Substitutions in a nanobody against a phage tail assembly chaperone

The target was a tail assembly chaperone from an unclassified Caudoviricetes phage.

Target sequence: MTMNKTTGQFETADGTVHEGIRIMLQDKLQLERTARIKKWDVQESPFTTTAFLVWHAAKREKITELSFEEFSDQIIDATMDTEGDDSDLAQS

Starting nanobody, numbered sequentially along the chain: QVQLQESGGGLVQPGGSLRLSCAASGSVSSLTSMGWYRQAPGKQREPVAISPPKGKTEYAEPVKGRFTISRDNAQNKVYLQMNSLKPEDTAVYYCWLLDYEDFSQSWGQGTQVTVSS

The predicted pose of the binder on its target:
Amino acid sequence: MTMNKTTGQFETADGTVHEGIRIMLQDKLQLERTARIKKWDVQESPFTTTAFLVWHAAKREKITELSFEEFSDQIIDATMDTEGDDSDLAQS
Amino acid sequence: QVQLQESGGGLVQPGGSLRLSCAASGSVSSLTSMGWYRQAPGKQREPVAISPPKGKTEYAEPVKGRFTISRDNAQNKVYLQMNSLKPEDTAVYYCWLLDYEDFSQSWGQGTQVTVSS
């Protein structure tokens, strides 16, 4: 059985890189609630979608204290990486 | 789990063209953004061209007018036509996919593009 793990990373304008930020179900749920309230079309906005997930996870982990708007204005980019564990250990 | 496999990279002279291809396999939903990032030596990975499932295709400013992204959604493929190549386009080009059903994000292993005389 393969188990997926999604982590995020972002780079600030001064060149500092923050990585290994675990994206959790609660971050995804908050994106959906926020998108409904703000009337974001998530599927037209891959950068906003990614930035929000990384920001919310970073905020939850106390890596940043910025608001989402401040985060979006100050970072160079944010990306995520999803890995599967192709291992037989899932059966044990 | 989604696997991405790029092809089409290589060595080309300035002014030349290359066409990159990427095939997505595995558990790919019908709602994805696909696109291309690149990473030059010593630099962070940067977006080049992104094709969302809805709305406008986005291009990085340095490649506008020279690069064209296209998709074959039936086969889960994305392409990057790169024309008028310049030495500054030299990088490893990565296929990228965001799946909106689970907000997973996947990357290919990369294909080298080298623009040199």

All structures and outcomes here were computed, and none was measured in a laboratory.

The first mutant, K54L, was predicted to reduce binding sharply. The binder's Lys54, in CDR2, had formed a salt bridge with target Asp41 and lain against Gln43 and Glu44. With leucine, the complex could not be modelled reliably, so the missing charge was only a plausible cause.

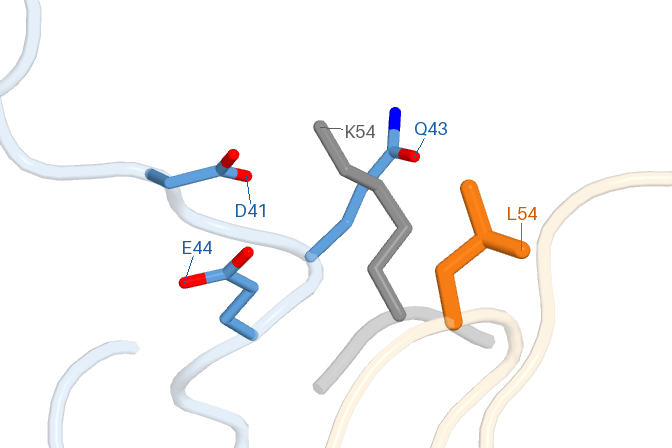
K54L laid onto the earlier pose, with the old side chain gray, the new one orange and target Asp41, Gln43 and Glu44 blue. Dashes in these pictures mark polar contacts in a single prediction; a bond that most other predictions lack is treated as absent in the text.

With the starting design still the baseline, L31A raised predicted affinity. The binder's Leu31, in CDR1, had rested on target Gln43, which alanine only grazed, and binder Phe103 lost contact with target Val42. These losses did not explain the gain, but L31A joined the baseline.

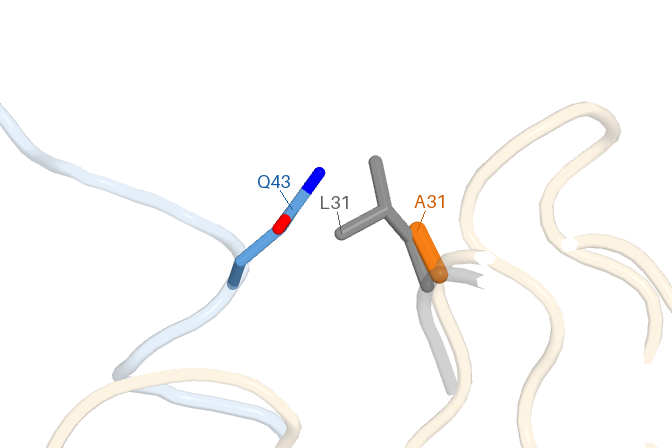
L31A beside target Gln43.

After S104L, the modelled binder held the target much more loosely than the baseline did. Ser104, in CDR3, had sat against target Thr82; leucine met Asn4 instead, and the neighbouring binder Gln105 lost its backbone-to-backbone hydrogen bond with Thr82. The bulkier side chain probably disturbed the loop's pairing with this target strand.

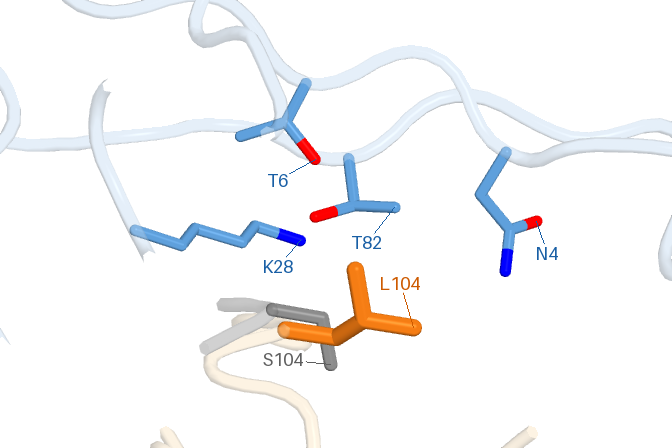
S104L with target Asn4, Thr6, Lys28 and Thr82.

The modelled complex suggested that P53A, in CDR2, tightened binding. Alanine kept the proline's contact with target Gln43, and binder residues 53 and 54 both gained backbone hydrogen bonds to it. Proline has no amide hydrogen and restricts the main chain, so removing it probably let the loop make these bonds. The baseline now carried L31A+P53A.

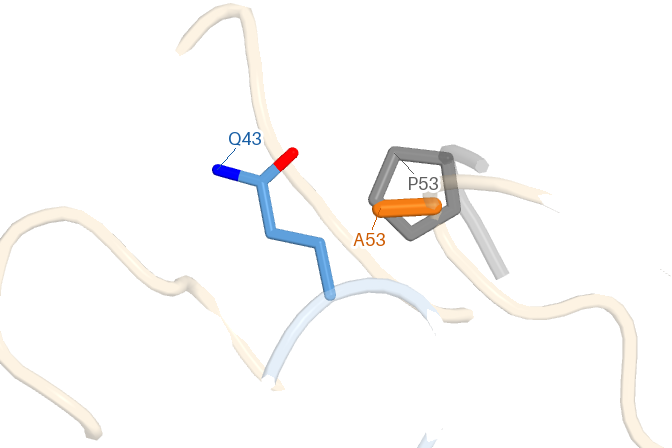
P53A beside target Gln43.

For Y100W, the prediction was a large drop in binding. Tyr100, in CDR3, had lain against target Val42 and Gln43 and hydrogen-bonded to the Val42 backbone. Tryptophan also reached Pro46 and Thr49 but lacked that bond, and binder Ala53 lost its new bond to Gln43. The larger ring seemed to unsettle its neighbours.

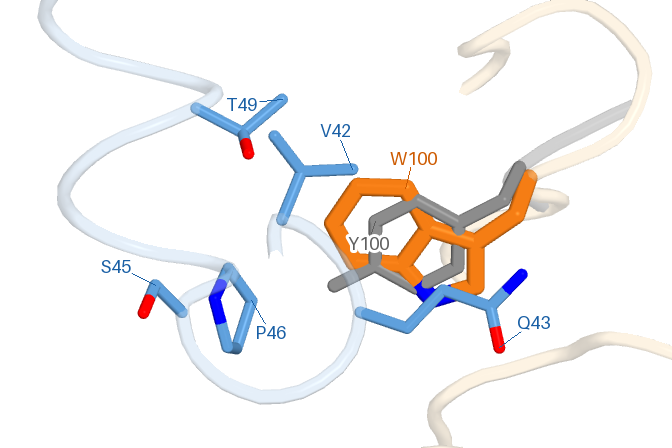
Y100W with target Val42, Gln43, Pro46 and Thr49.

K54R left predicted affinity at about the baseline level. Arginine preserved the salt bridge to target Asp41 and the backbone bond to Gln43, and a further hydrogen bond to Gln43 brought no clear benefit. Set beside leucine, this pointed to positive charge as the requirement. Lysine stayed.

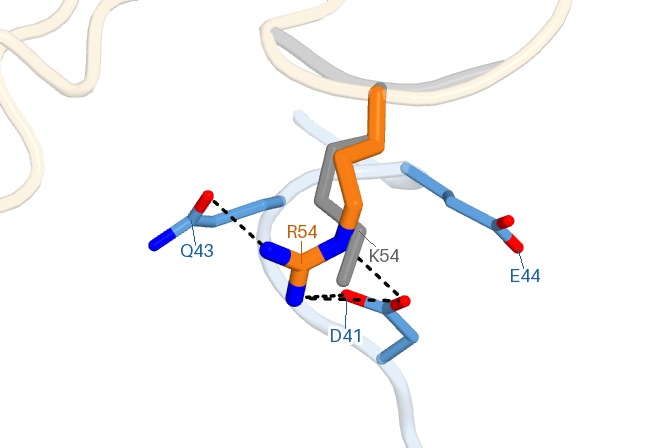
K54R with target Asp41, Gln43 and Glu44.

With P52D, the binder's computed hold was far weaker than the baseline's. Pro52, in CDR2, had touched target Glu44 and Pro46, whereas aspartate touched only Glu44. Binder Ile50 also came away from target Phe47, and Lys54 lost its backbone bond to Gln43. A carboxylate beside Glu44 was probably unfavorable, and the proline may have helped shape the loop.

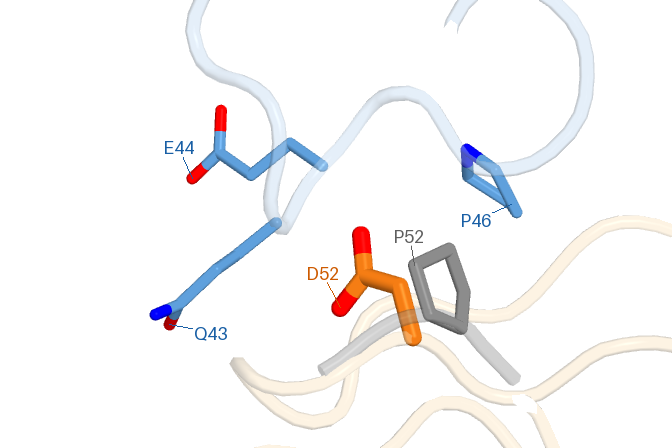
P52D with target Gln43, Glu44 and Pro46.

Modelling indicated that F103W loosened binding. Phe103, in CDR3, had nestled among the target's helical residues Lys28, Leu31, Glu32, Thr49 and Leu53. Tryptophan gained Val42 and a hydrogen bond to Glu32 but lost Leu53, suggesting that the wider ring sat less well in this partly hydrophobic site.

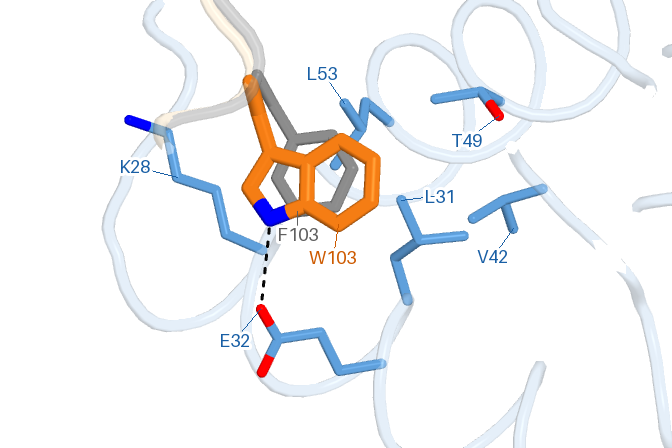
F103W with target Lys28, Leu31, Glu32, Val42, Thr49 and Leu53.

L98I was predicted to reduce binding greatly. Leu98, in CDR3, had fitted against target Pro46 and Thr49, whereas isoleucine only brushed these and Thr50. The two side chains are equal in size, so branching closer to the backbone probably kept isoleucine from filling the same space.

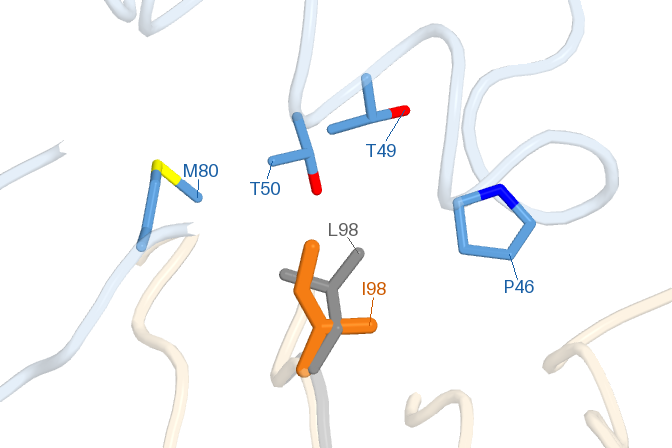
L98I with target Pro46, Thr49 and Thr50.

Relative to the baseline, K54Y lowered predicted affinity steeply. Tyrosine kept the backbone bond to target Gln43 and lay against Gln43 and Glu44, but the salt bridge to Asp41 was gone. As with leucine, an uncharged side chain apparently could not replace the ion pair.

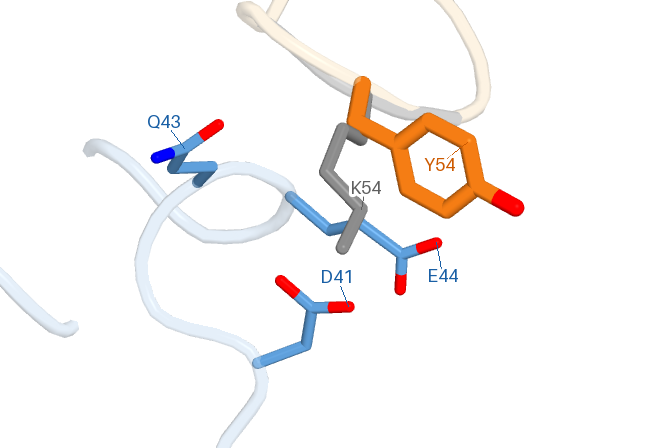
K54Y with target Asp41, Gln43 and Glu44.

After Y100Q, the binder was expected to hold the target more loosely. Glutamine retained tyrosine's hydrogen bond to the target Val42 backbone and its contact with Gln43, but no longer packed against Val42. The bond alone seemed insufficient without the ring.

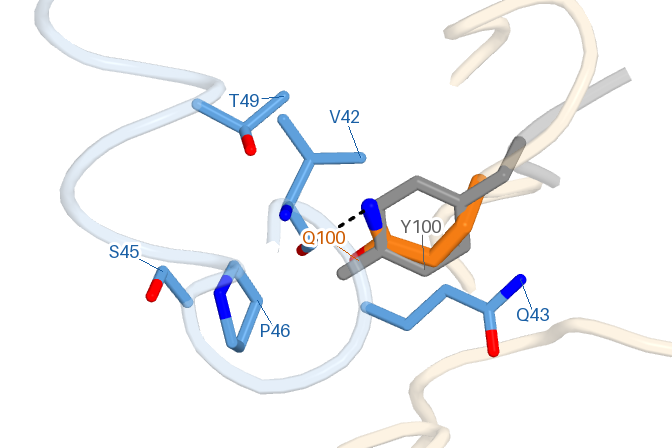
Y100Q with target Val42, Gln43, Pro46 and Thr49.

The model suggested that F103S loosened binding substantially. Serine reached only target Lys28, giving up Leu31, Glu32, Thr49 and Leu53. Together with the tryptophan mutant, this implied that the site needed filling and that phenylalanine was about the size for it.

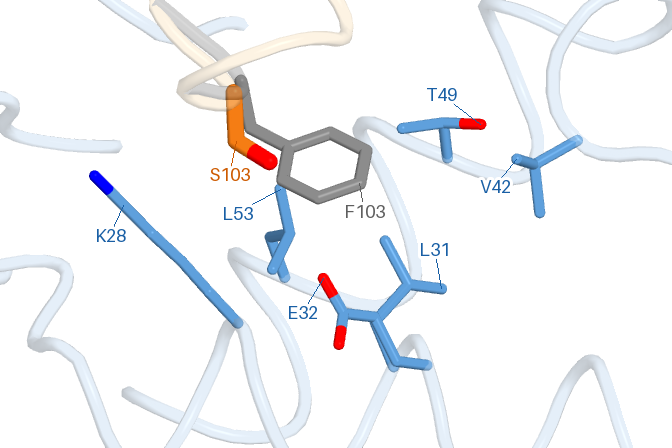
F103S with target Lys28, Leu31, Glu32, Thr49 and Leu53.

The prediction for S33I was a severe loss of binding. Ser33, in CDR1, had sat against target Pro46. The mutant gave no trustworthy binding arrangement, so its contacts could not be read, though a branched side chain may simply have lacked room.

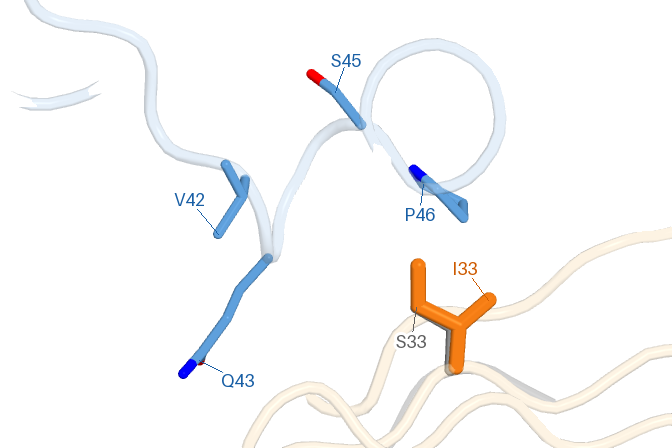
S33I laid onto the earlier pose, with target Val42, Gln43 and Pro46.

Y100F brought predicted affinity below the baseline. Phenylalanine still touched target Val42 and Gln43, and reached Pro46 and Thr49 too, but without the hydroxyl it made no bond to the Val42 backbone. This complemented the glutamine mutant: ring and hydrogen bond both appeared to matter.

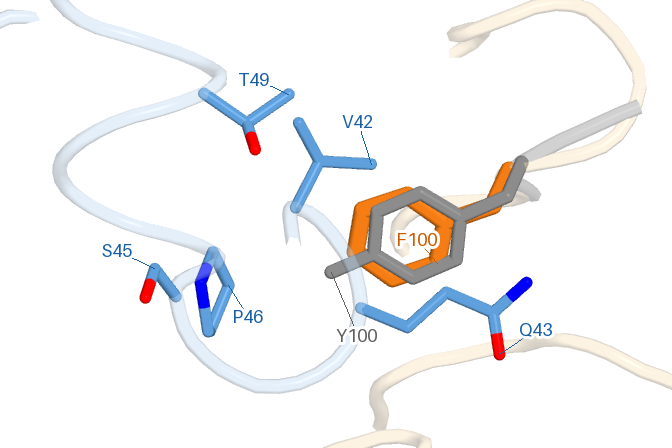
Y100F with target Val42, Gln43, Pro46 and Thr49.

With Y100R, the predicted hold on the target was much weaker. No dependable complex emerged to compare with tyrosine's contacts at target Val42 and Gln43. A flexible, charged side chain presumably made a poor substitute where a ring and a well-placed hydrogen bond were both needed.

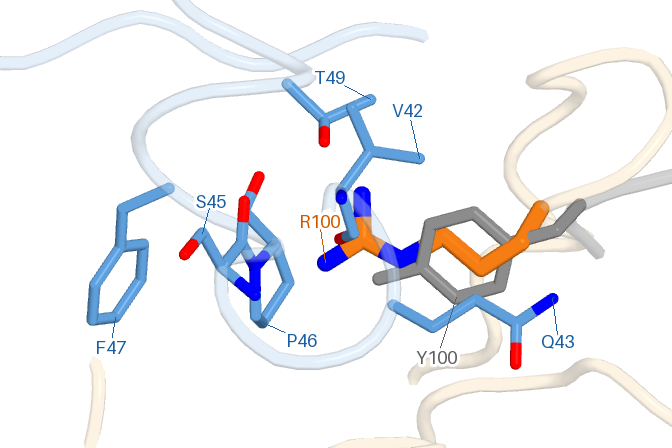
Y100R laid onto the earlier pose, with target Val42, Gln43, Pro46 and Phe47.

The modelled complex indicated that Q105M, in CDR3, tightened binding. Methionine gave up glutamine's hydrogen bonds to target Thr50 and the Met80 backbone, while keeping contact with Met80 and the main-chain bonds to Thr82. The binder's framework Tyr37 gained contacts with target Phe47 and Asp77, hydrogen-bonding to the latter. A nonpolar neighbour may have suited Met80 better and let the framework settle closer. Q105M was carried forward.

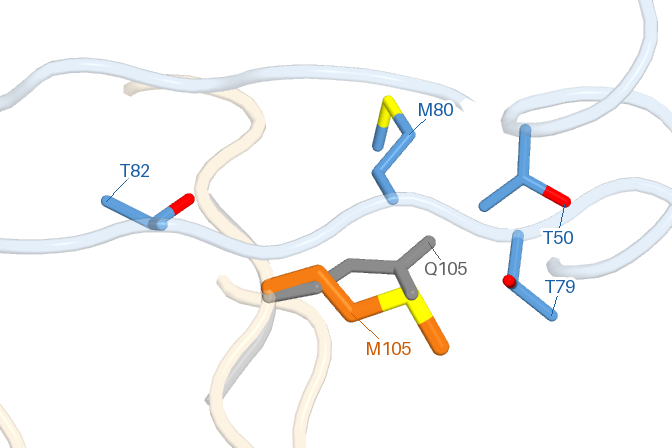
Q105M with target Thr50, Thr79, Met80 and Thr82.

On this new baseline, K54R was again predicted to make little difference to binding. Arginine reproduced lysine's salt bridge to target Asp41 and backbone bond to Gln43, while binder Trp96 lost contact with target Phe47. The two cations seemed interchangeable, and lysine was retained.

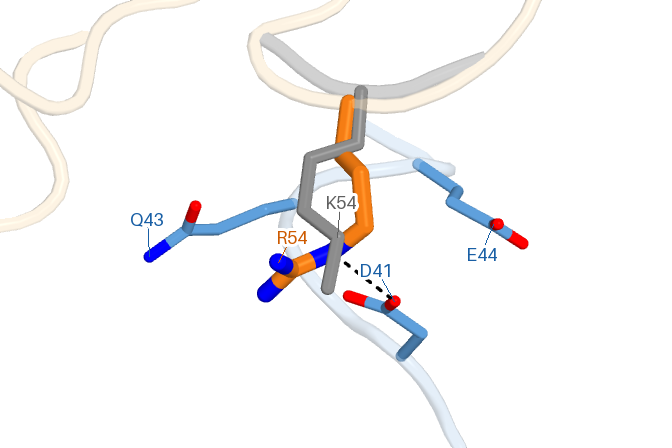
K54R with target Asp41, Gln43 and Glu44.

The best design was therefore L31A+P53A+Q105M, with a confidently modelled interface and predicted binding far stronger than at the start.

Final sequence: QVQLQESGGGLVQPGGSLRLSCAASGSVSSATSMGWYRQAPGKQREPVAISPAKGKTEYAEPVKGRFTISRDNAQNKVYLQMNSLKPEDTAVYYCWLLDYEDFSMSWGQGTQVTVSS

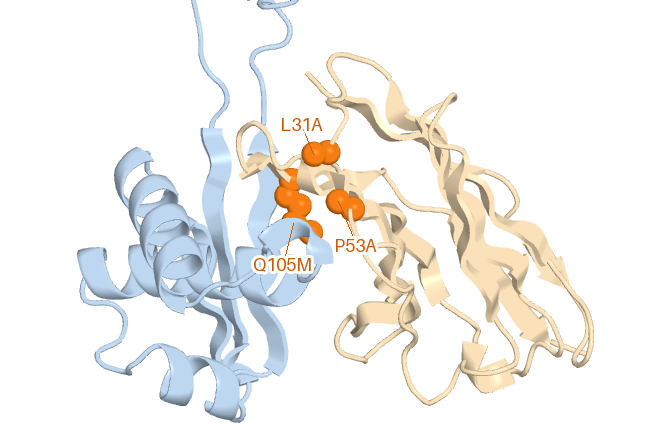
The final complex, target pale blue and binder pale orange, with the side chains that differ from the start as orange spheres.

The predictions favored a binder that gripped the target from Asp41 to Thr49. That meant lysine or arginine at binder position 54 for Asp41, alanine over proline at 53 for backbone bonding to Gln43, and tyrosine at 100 for both packing and bonding at Val42. Around target Pro46, they favored Ser33, Pro52 and Leu98, while nearby binder position 31 did better with alanine than leucine.

Elsewhere, the models preferred phenylalanine at binder position 103 to fill the site by target Leu31 and Leu53, a small residue at 104, and methionine at 105 against target Met80, with the backbone paired to Thr82. The framework's Tyr37 and Trp107 also met that strand, but were never varied. The changes to avoid, on these predictions, were losing the charge at 54, placing an acid at 52, adding bulk at 33 or 104, and altering the size or shape of the side chains at 98, 100 and 103.